Side-chain replacements in a nanobody against a Vibrio FeoA protein

The starting design is a nanobody (VHH) modelled against a FeoA domain-containing protein from Vibrio. It lays a framework face against one target helix, while its binding loops, the CDRs, reach toward a neighboring strand.

Target sequence: MSTVQPGQHYTVDKYTKEMSLDFRHRLMAMGMIPGSTFQVIRKAPLGDPIEIEVKGFLLSLRKKELSLLNISPRKL

Starting nanobody: QVQLQESGGGLVQAGGSLRLSCAASGRIDSRYVMGWFRQAPGKEREFVAAVNLRGGYGYNADSVKGRFTISRDNAKNTVSLQMNSLKPEDTAVYYCAAFRNALSADDEDTYWGQGTQVTVSS

Residues are numbered sequentially along each chain, not by an antibody scheme. All structures and binding effects here are computed predictions, and experiments might show something different.

The binder's framework residues Phe37, Phe47 and Trp112, together with Phe99 of CDR3, cover the target helix at His25, Arg26, Met28 and Ala29. In CDR2, Tyr59 hydrogen bonds to the target backbone where that helix ends, and Tyr57 rests against target Lys55. Binder Val33 and Asn52 meet target Phe57, while binder Leu103 lies against target Leu59 and Leu61. Each candidate is compared with the reference, meaning the best design so far, which is initially this one.

The first candidate carries p.Thr110Ser in CDR3 and is favored by the calculation. The threonine hydrogen bonds to target Arg26, whereas the serine bonds to target Asp22, and Arg26 gains a bond to the backbone of binder Ser104. Dropping a methyl group while keeping the hydroxyl may let this polar network settle more comfortably. The candidate becomes the reference.

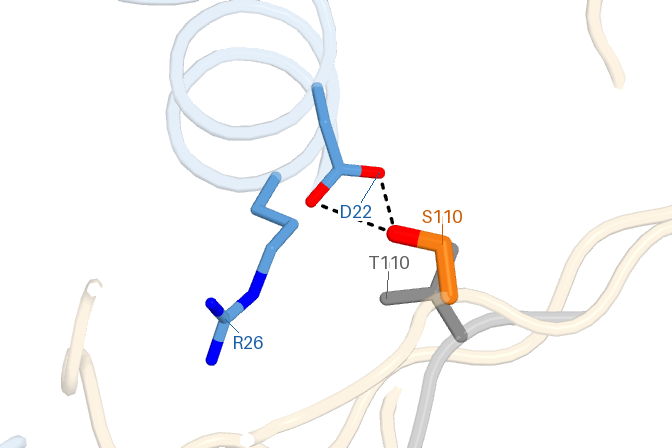
The p.Thr110Ser site, with the old side chain in gray, the new one in orange, and target Asp22 and Arg26 in blue. Here and below, any dashes link polar atoms that lie close in one sampled model; a bond that most other predictions lack is treated as absent in the text.

At the same position, p.Ser110Trp is strongly disfavored. The hydroxyl that bonds to target Asp22 is gone, and the nanobody can no longer be placed reliably on the target. A bulky indole probably does not fit this polar spot, and Ser110 stays.

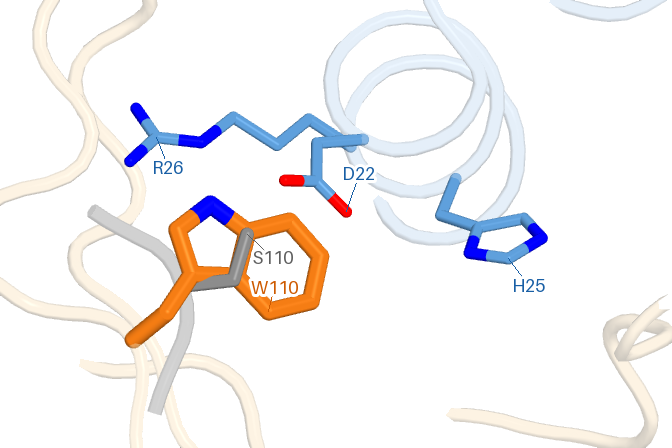
Replacement p.Ser110Trp beside target Asp22, His25 and Arg26.

The CDR3 replacement p.Ala102Val makes essentially no difference to the calculation. Target Arg26 loses its hydrogen bonds to the binder backbone at positions 102 and 104 but finds one at Asp109, and binder Asp106 gains salt bridges to target Arg62 and Lys64. The valine itself only grazes the target. Gains and losses seem to cancel, and the reference is unchanged.

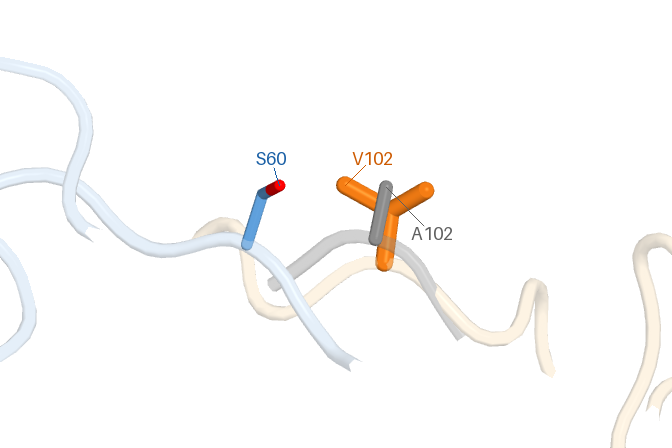
Replacement p.Ala102Val near target Ser60.

In CDR2, p.Gly55Asn comes out about even with the reference. Glycine has no lasting target contact, while the asparagine hydrogen bonds to the backbone of target Gly56. An exposed bond may only repay the cost of displacing water. The replacement is not adopted here.

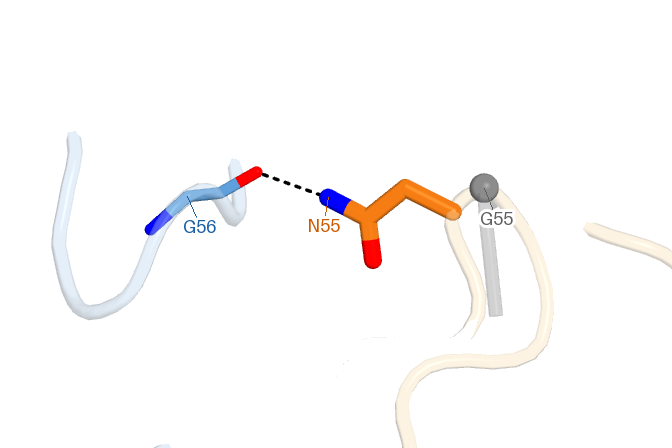
Replacement p.Gly55Asn next to target Gly56.

The next candidate combines p.Tyr57Ser and p.Tyr59Arg in CDR2 with p.Ala105Leu in CDR3, and the calculation strongly favors it. Binder Ser57 gives up the contact with target Lys55, but Arg59 now lies along target Gly31, Lys55 and Phe57 while bonding to the backbone of Met28 and Ala29. Arginine plausibly suits the carbonyl oxygens exposed at a helix end.

Binder Leu105 keeps the backbone bond to target Glu65 and adds side-chain contact with target Phe23, Glu65 and Leu68, a partly hydrophobic patch that alanine seems too short to fill. Binder Asn101 also pairs its backbone with that of target Ser60. No replacement can be credited alone, and all three enter the new reference.

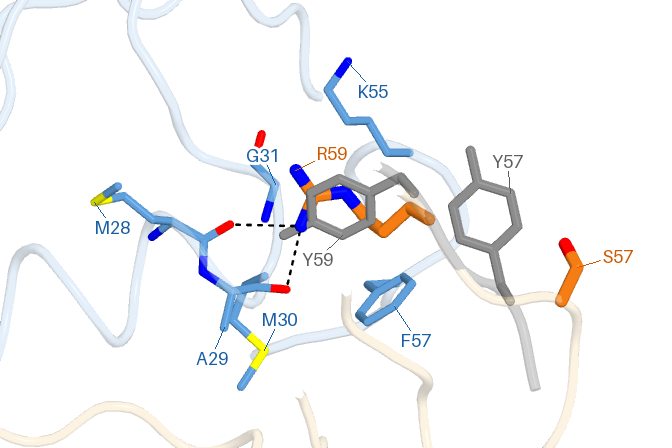
Replacements p.Tyr59Arg and p.Tyr57Ser with target Met28 to Gly31, Lys55 and Phe57.

Together, p.Arg59Tyr, p.Phe99Tyr and p.Leu105Gly are strongly disfavored. Binder Tyr59 recovers its bonds to the helix end, and Tyr99 meets the same target residues as phenylalanine. Gly105, however, has no side chain to offer target Phe23 and Leu68. That loss is a plausible cause, although the other replacements may share the blame.

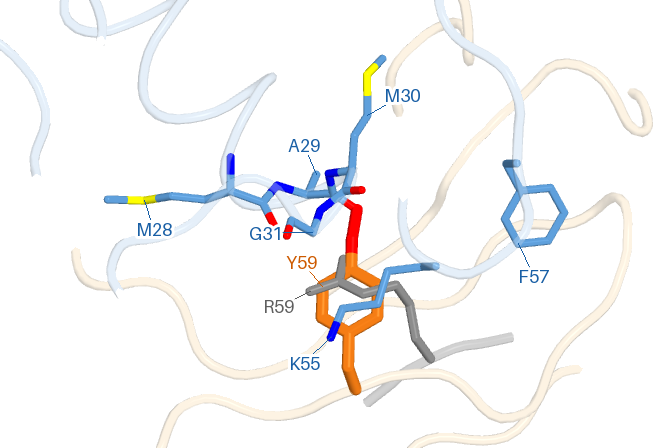
Replacement p.Arg59Tyr among target Met28 to Gly31, Lys55 and Phe57.

Tried on the current reference, p.Ala102Val is disfavored by the calculation. The valine gains a backbone bond to target Arg26, but binder Val33 and Arg59 lose target Phe57, and binder Phe37 loses target Ala29. A previously neutral replacement now carries a cost, perhaps because it shifts how the whole nanobody sits.

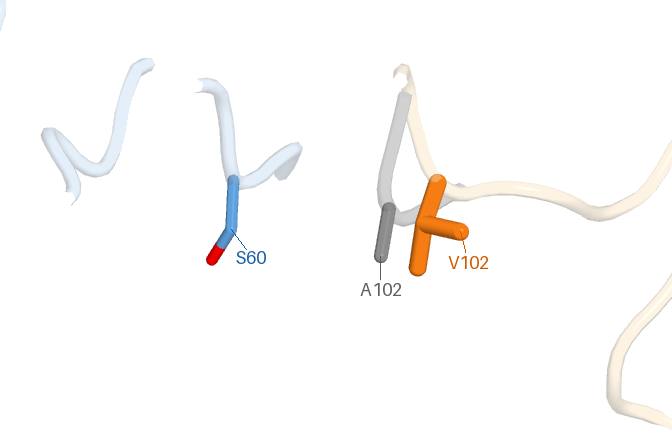
Replacement p.Ala102Val shown with target Ser60.

A candidate with p.Arg59Phe, p.Asn101Met and p.Ala102Gln is disfavored. The phenylalanine still covers the helix end but cannot donate hydrogen bonds to target Met28 and Ala29. With methionine at binder position 101, the backbone pairing with target Ser60 also lapses. A new backbone bond from Gln102 to target Arg26 apparently does not compensate.

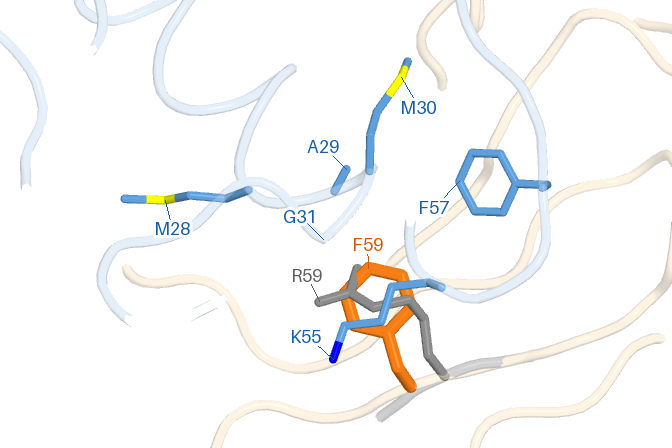
Replacement p.Arg59Phe facing target Met28 to Gly31, Lys55 and Phe57.

With p.Val51Phe, p.Asp106Tyr and p.Asp109His, the design is disfavored by the calculation. Binder Tyr106 leans on target Pro49, Ser60 and Arg62 but forfeits the aspartate's salt bridges to Arg62 and Lys64. Binder Phe51 makes no lasting contact, and His109 gains a backbone bond to target Arg26. The basic patch may prefer charge to ring surface, though this combination cannot establish that.

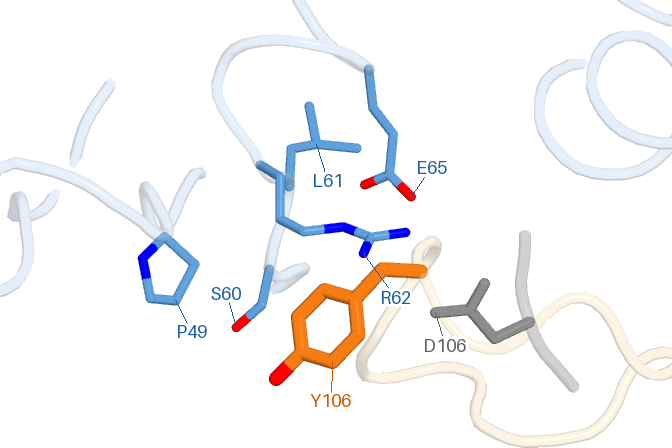
Replacement p.Asp106Tyr with target Pro49, Ser60, Leu61, Arg62 and Glu65, the old binder overlaid on the new pose.

The set p.Asn52Val, p.Arg59Tyr and p.Ser104His is heavily disfavored. Binder Val52 still meets target Phe57, and His104 keeps the backbone bond to target Arg26. Tyr59, though, holds only target Met28 and Gly31, and binder Asn101 comes away from target Leu59 and Ser60. The modelled grip appears to loosen at both helix and strand.

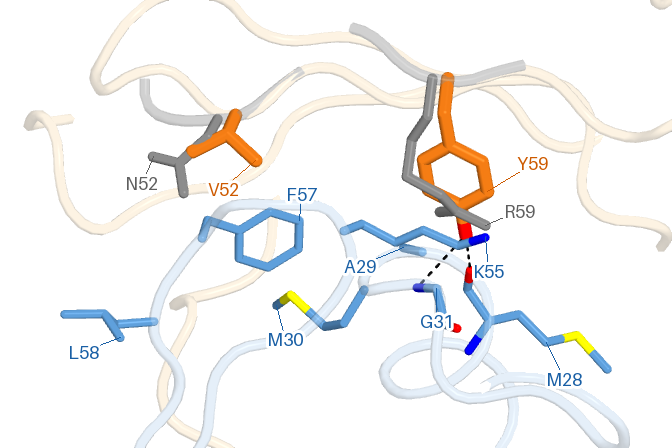
Replacements p.Arg59Tyr and p.Asn52Val with target Met28 to Gly31, Lys55, Phe57 and Leu58.

Next come p.Asn52Phe, p.Ser57Asp and p.Asp106Pro, which the calculation disfavors. Binder Phe52 adds contact with target Met30, while Asp57 finds no steady partner. Pro106 cannot form the salt bridges to target Arg62 and Lys64, so added hydrophobic contact again seems not to make up for lost charge pairing.

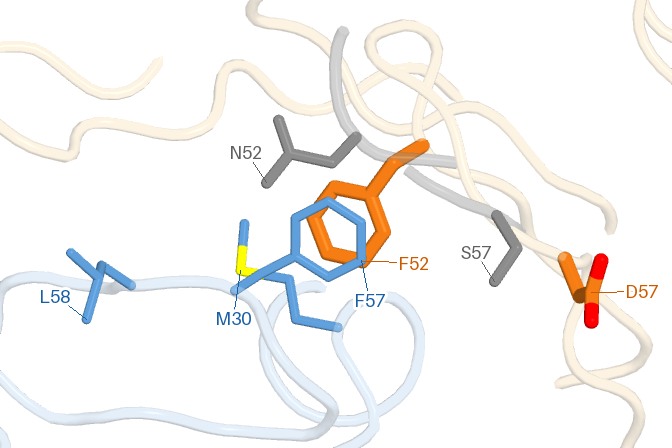
Replacements p.Asn52Phe and p.Ser57Asp near target Met30, Phe57 and Leu58.

Within CDR3, p.Arg100Met, p.Leu103Arg and p.Leu105Ile are jointly disfavored. Binder position 103 loses its hydrophobic contacts with target Phe23 and Leu59 and its backbone pairing with Ser60. The new arginine forms a salt bridge to target Glu65 but sits near target Arg26 and Arg62, which probably repel it. Binder Ile105 misses the patch that leucine fills, suggesting that shape matters there, while position 100 remains marginal.

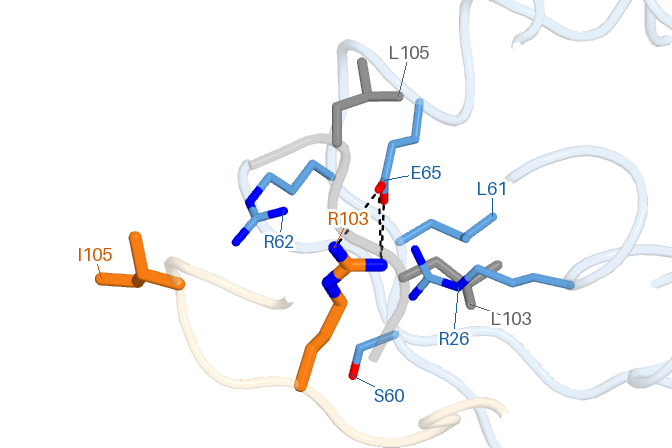
Replacements p.Leu103Arg and p.Leu105Ile with target Arg26, Ser60, Leu61, Arg62 and Glu65, the old binder overlaid on the new pose.

On its own, p.Val51Gly in CDR2 is strongly disfavored. The valine hardly reaches the target, yet without it binder Arg59 loses target Phe57, and binder Asn101 loses target Leu59 and Ser60. Its direct contacts do not explain so large an effect. Valine probably supports the fold beneath the binding surface.

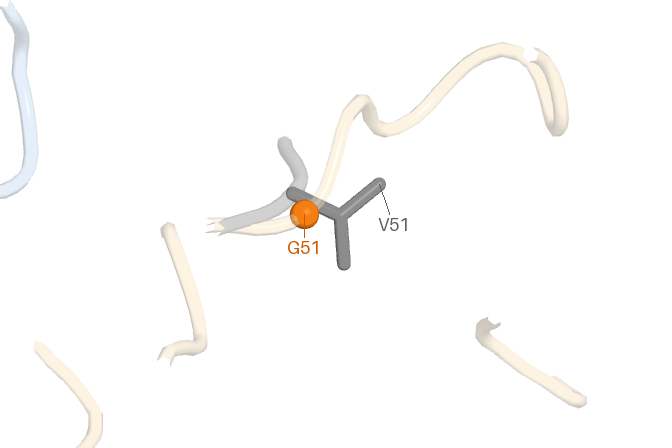
Replacement p.Val51Gly, with the old binder overlaid on the new pose and no target residue near enough to show.

The replacement p.Ser57Phe is neither favored nor disfavored. Serine only skims target Phe57, and the new ring does little more at target Gly56 and Phe57. This binder position seems to have room to spare, and the reference keeps its serine.

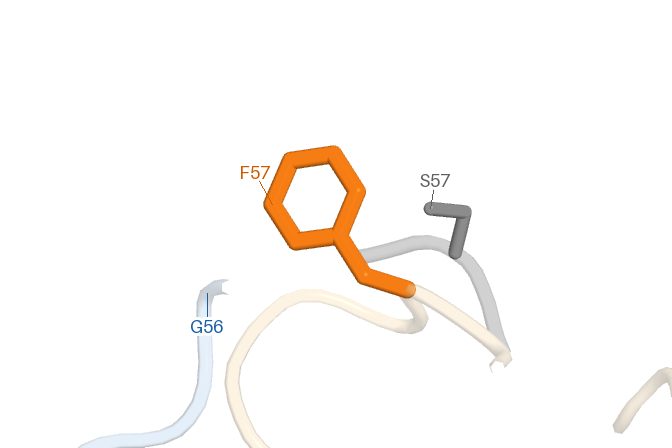
Replacement p.Ser57Phe beside target Gly56.

Combining p.Phe99Trp, p.Asn101Leu and p.Leu105Phe gives a strongly disfavored candidate. In the reference, these binder positions meet the target helix, the strand and the patch around target Phe23, respectively. No trustworthy binding arrangement emerges for the candidate, so crowding by the larger side chains is only a guess.

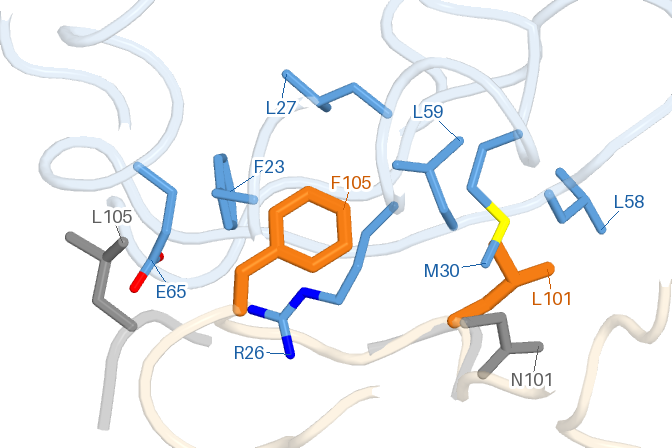
Replacements p.Leu105Phe and p.Asn101Leu laid onto the reference pose, with target Phe23, Arg26, Leu27, Met30, Leu58, Leu59 and Glu65.

For p.Ser57Asp, p.Leu105Asn and p.Asp109Tyr, the calculation is strongly unfavorable. Neither Asp57 nor Tyr109 of the binder engages the target steadily, and Asn105 abandons target Phe23, Glu65 and Leu68. Binder Arg59 also slips from target Lys55 and Phe57. The result fits a preference for leucine at position 105 without isolating it.

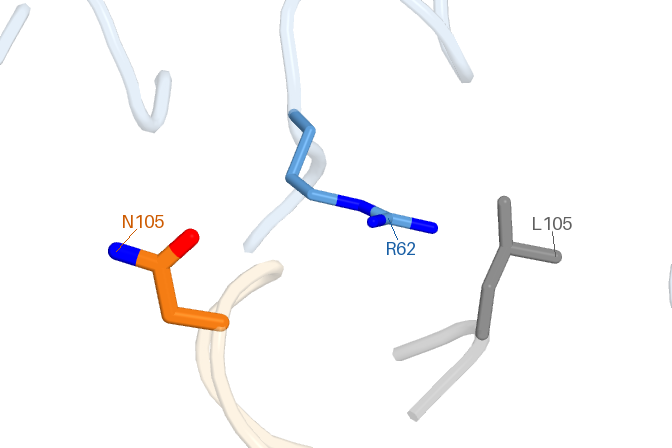
Replacement p.Leu105Asn near target Arg62, the old binder overlaid on the new pose.

The candidate bearing p.Ala50Val, p.Asp106Gly and p.Asp109Tyr is disfavored by a wide margin. Binder Val50 touches target Ala29 as alanine does, but Gly106 and Tyr109 make no steady contact. The salt bridges to target Arg62 and Lys64 vanish, binder Asn101 leaves the strand, and binder Leu105 loses target Leu68. A less well anchored CDR3 is one likely explanation.

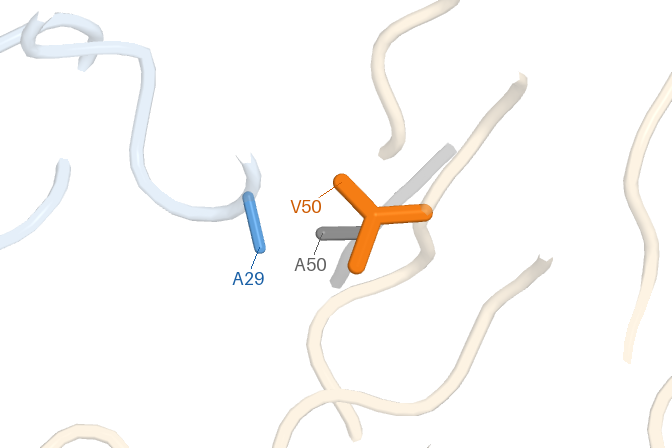
Replacement p.Ala50Val against target Ala29.

The single replacement p.Arg59Asn is strongly disfavored by the calculation. Asparagine keeps a bond to the backbone of target Ala29 but loses target Met28, Gly31, Lys55 and Phe57. Some framework contacts with the helix go too. This isolates the importance of binder Arg59, whose length probably lets it span the helix end and the adjacent loop.

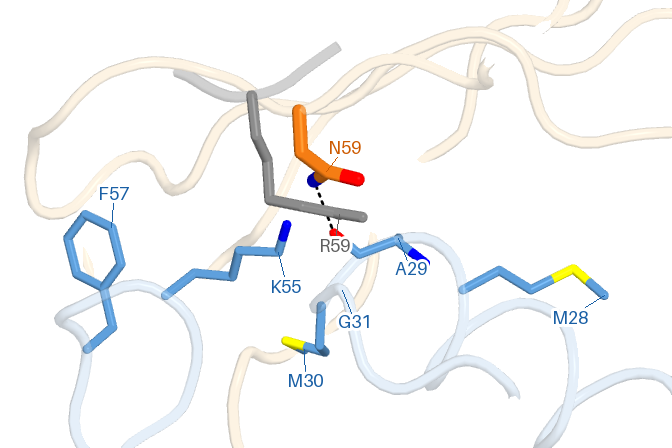
Replacement p.Arg59Asn with target Met28 to Gly31, Lys55 and Phe57.

A candidate with p.Asn52Asp, p.Gly55Asn and p.Ala102Val is favored by the calculation. Binder Asp52 stays against target Phe57 and adds a hydrogen bond to the backbone of target Leu58. Binder Asn55 and Ser57 bond to the backbone of target Gly56, and binder Arg54 gains a salt bridge to target Glu51 and contact with Leu58. Val102 makes only glancing contact.

Alone, on earlier references, p.Gly55Asn is neutral and p.Ala102Val is neutral or disfavored. That points toward Asp52 or a cooperative tightening of CDR2, but no candidate separates these possibilities. All three replacements are carried forward.

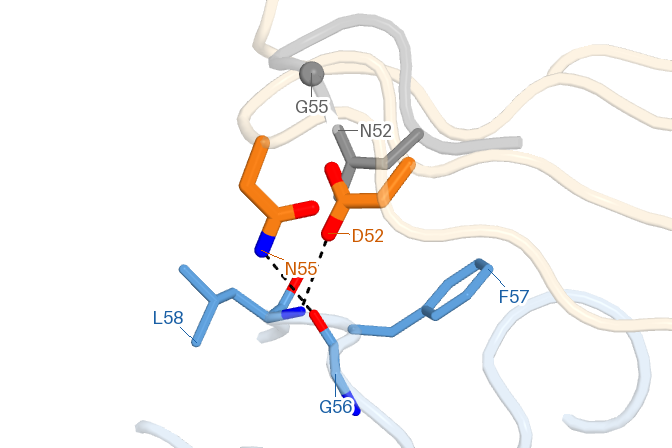
Replacements p.Asn52Asp and p.Gly55Asn along target Gly56, Phe57 and Leu58.

This candidate is the best overall, strongly favored over the starting design and with a confidently predicted interface. It carries p.Asn52Asp, p.Gly55Asn, p.Tyr57Ser, p.Tyr59Arg, p.Ala102Val, p.Ala105Leu and p.Thr110Ser.

Final nanobody: QVQLQESGGGLVQAGGSLRLSCAASGRIDSRYVMGWFRQAPGKEREFVAAVDLRNGSGRNADSVKGRFTISRDNAKNTVSLQMNSLKPEDTAVYYCAAFRNVLSLDDEDSYWGQGTQVTVSS

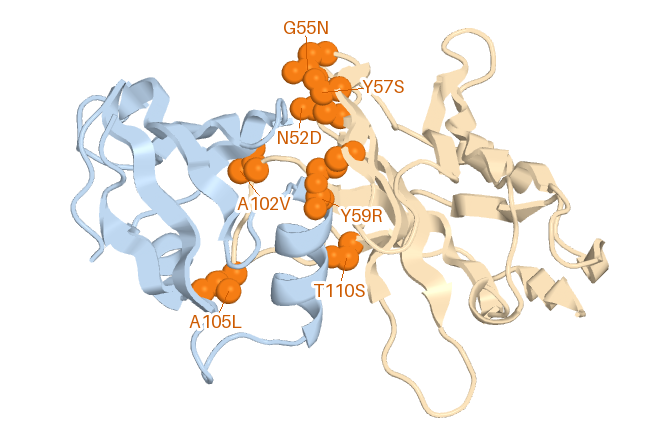
The final complex, with the target in pale blue, the binder in pale orange, and side chains that differ from the start as orange spheres.

The predictions favor a binder that covers the target helix from His25 to Ala29 with the aromatic residues Phe37, Phe47, Phe99 and Trp112, and that meets the helix end with a long hydrogen-bond donor, Arg59. In CDR3, they favor leucines at 103 and 105 around target Phe23, backbone pairing from 101 and 103 to target Ser60, an acidic residue at 106 facing target Arg62 and Lys64, and a small hydroxyl side chain at 110 near target Asp22. In CDR2, they favor short polar residues at 52, 55 and 57, as a group, bonding to the backbone on either side of target Phe57.

The clearest things to avoid, each tested alone, are tryptophan at binder position 110, glycine at 51 and asparagine at 59. Combined replacements also argue against a positive charge at 103, losing the charge at 106, and exchanging Asn101 or Leu105. A new contact tends to improve predicted binding only when these anchors stay in place.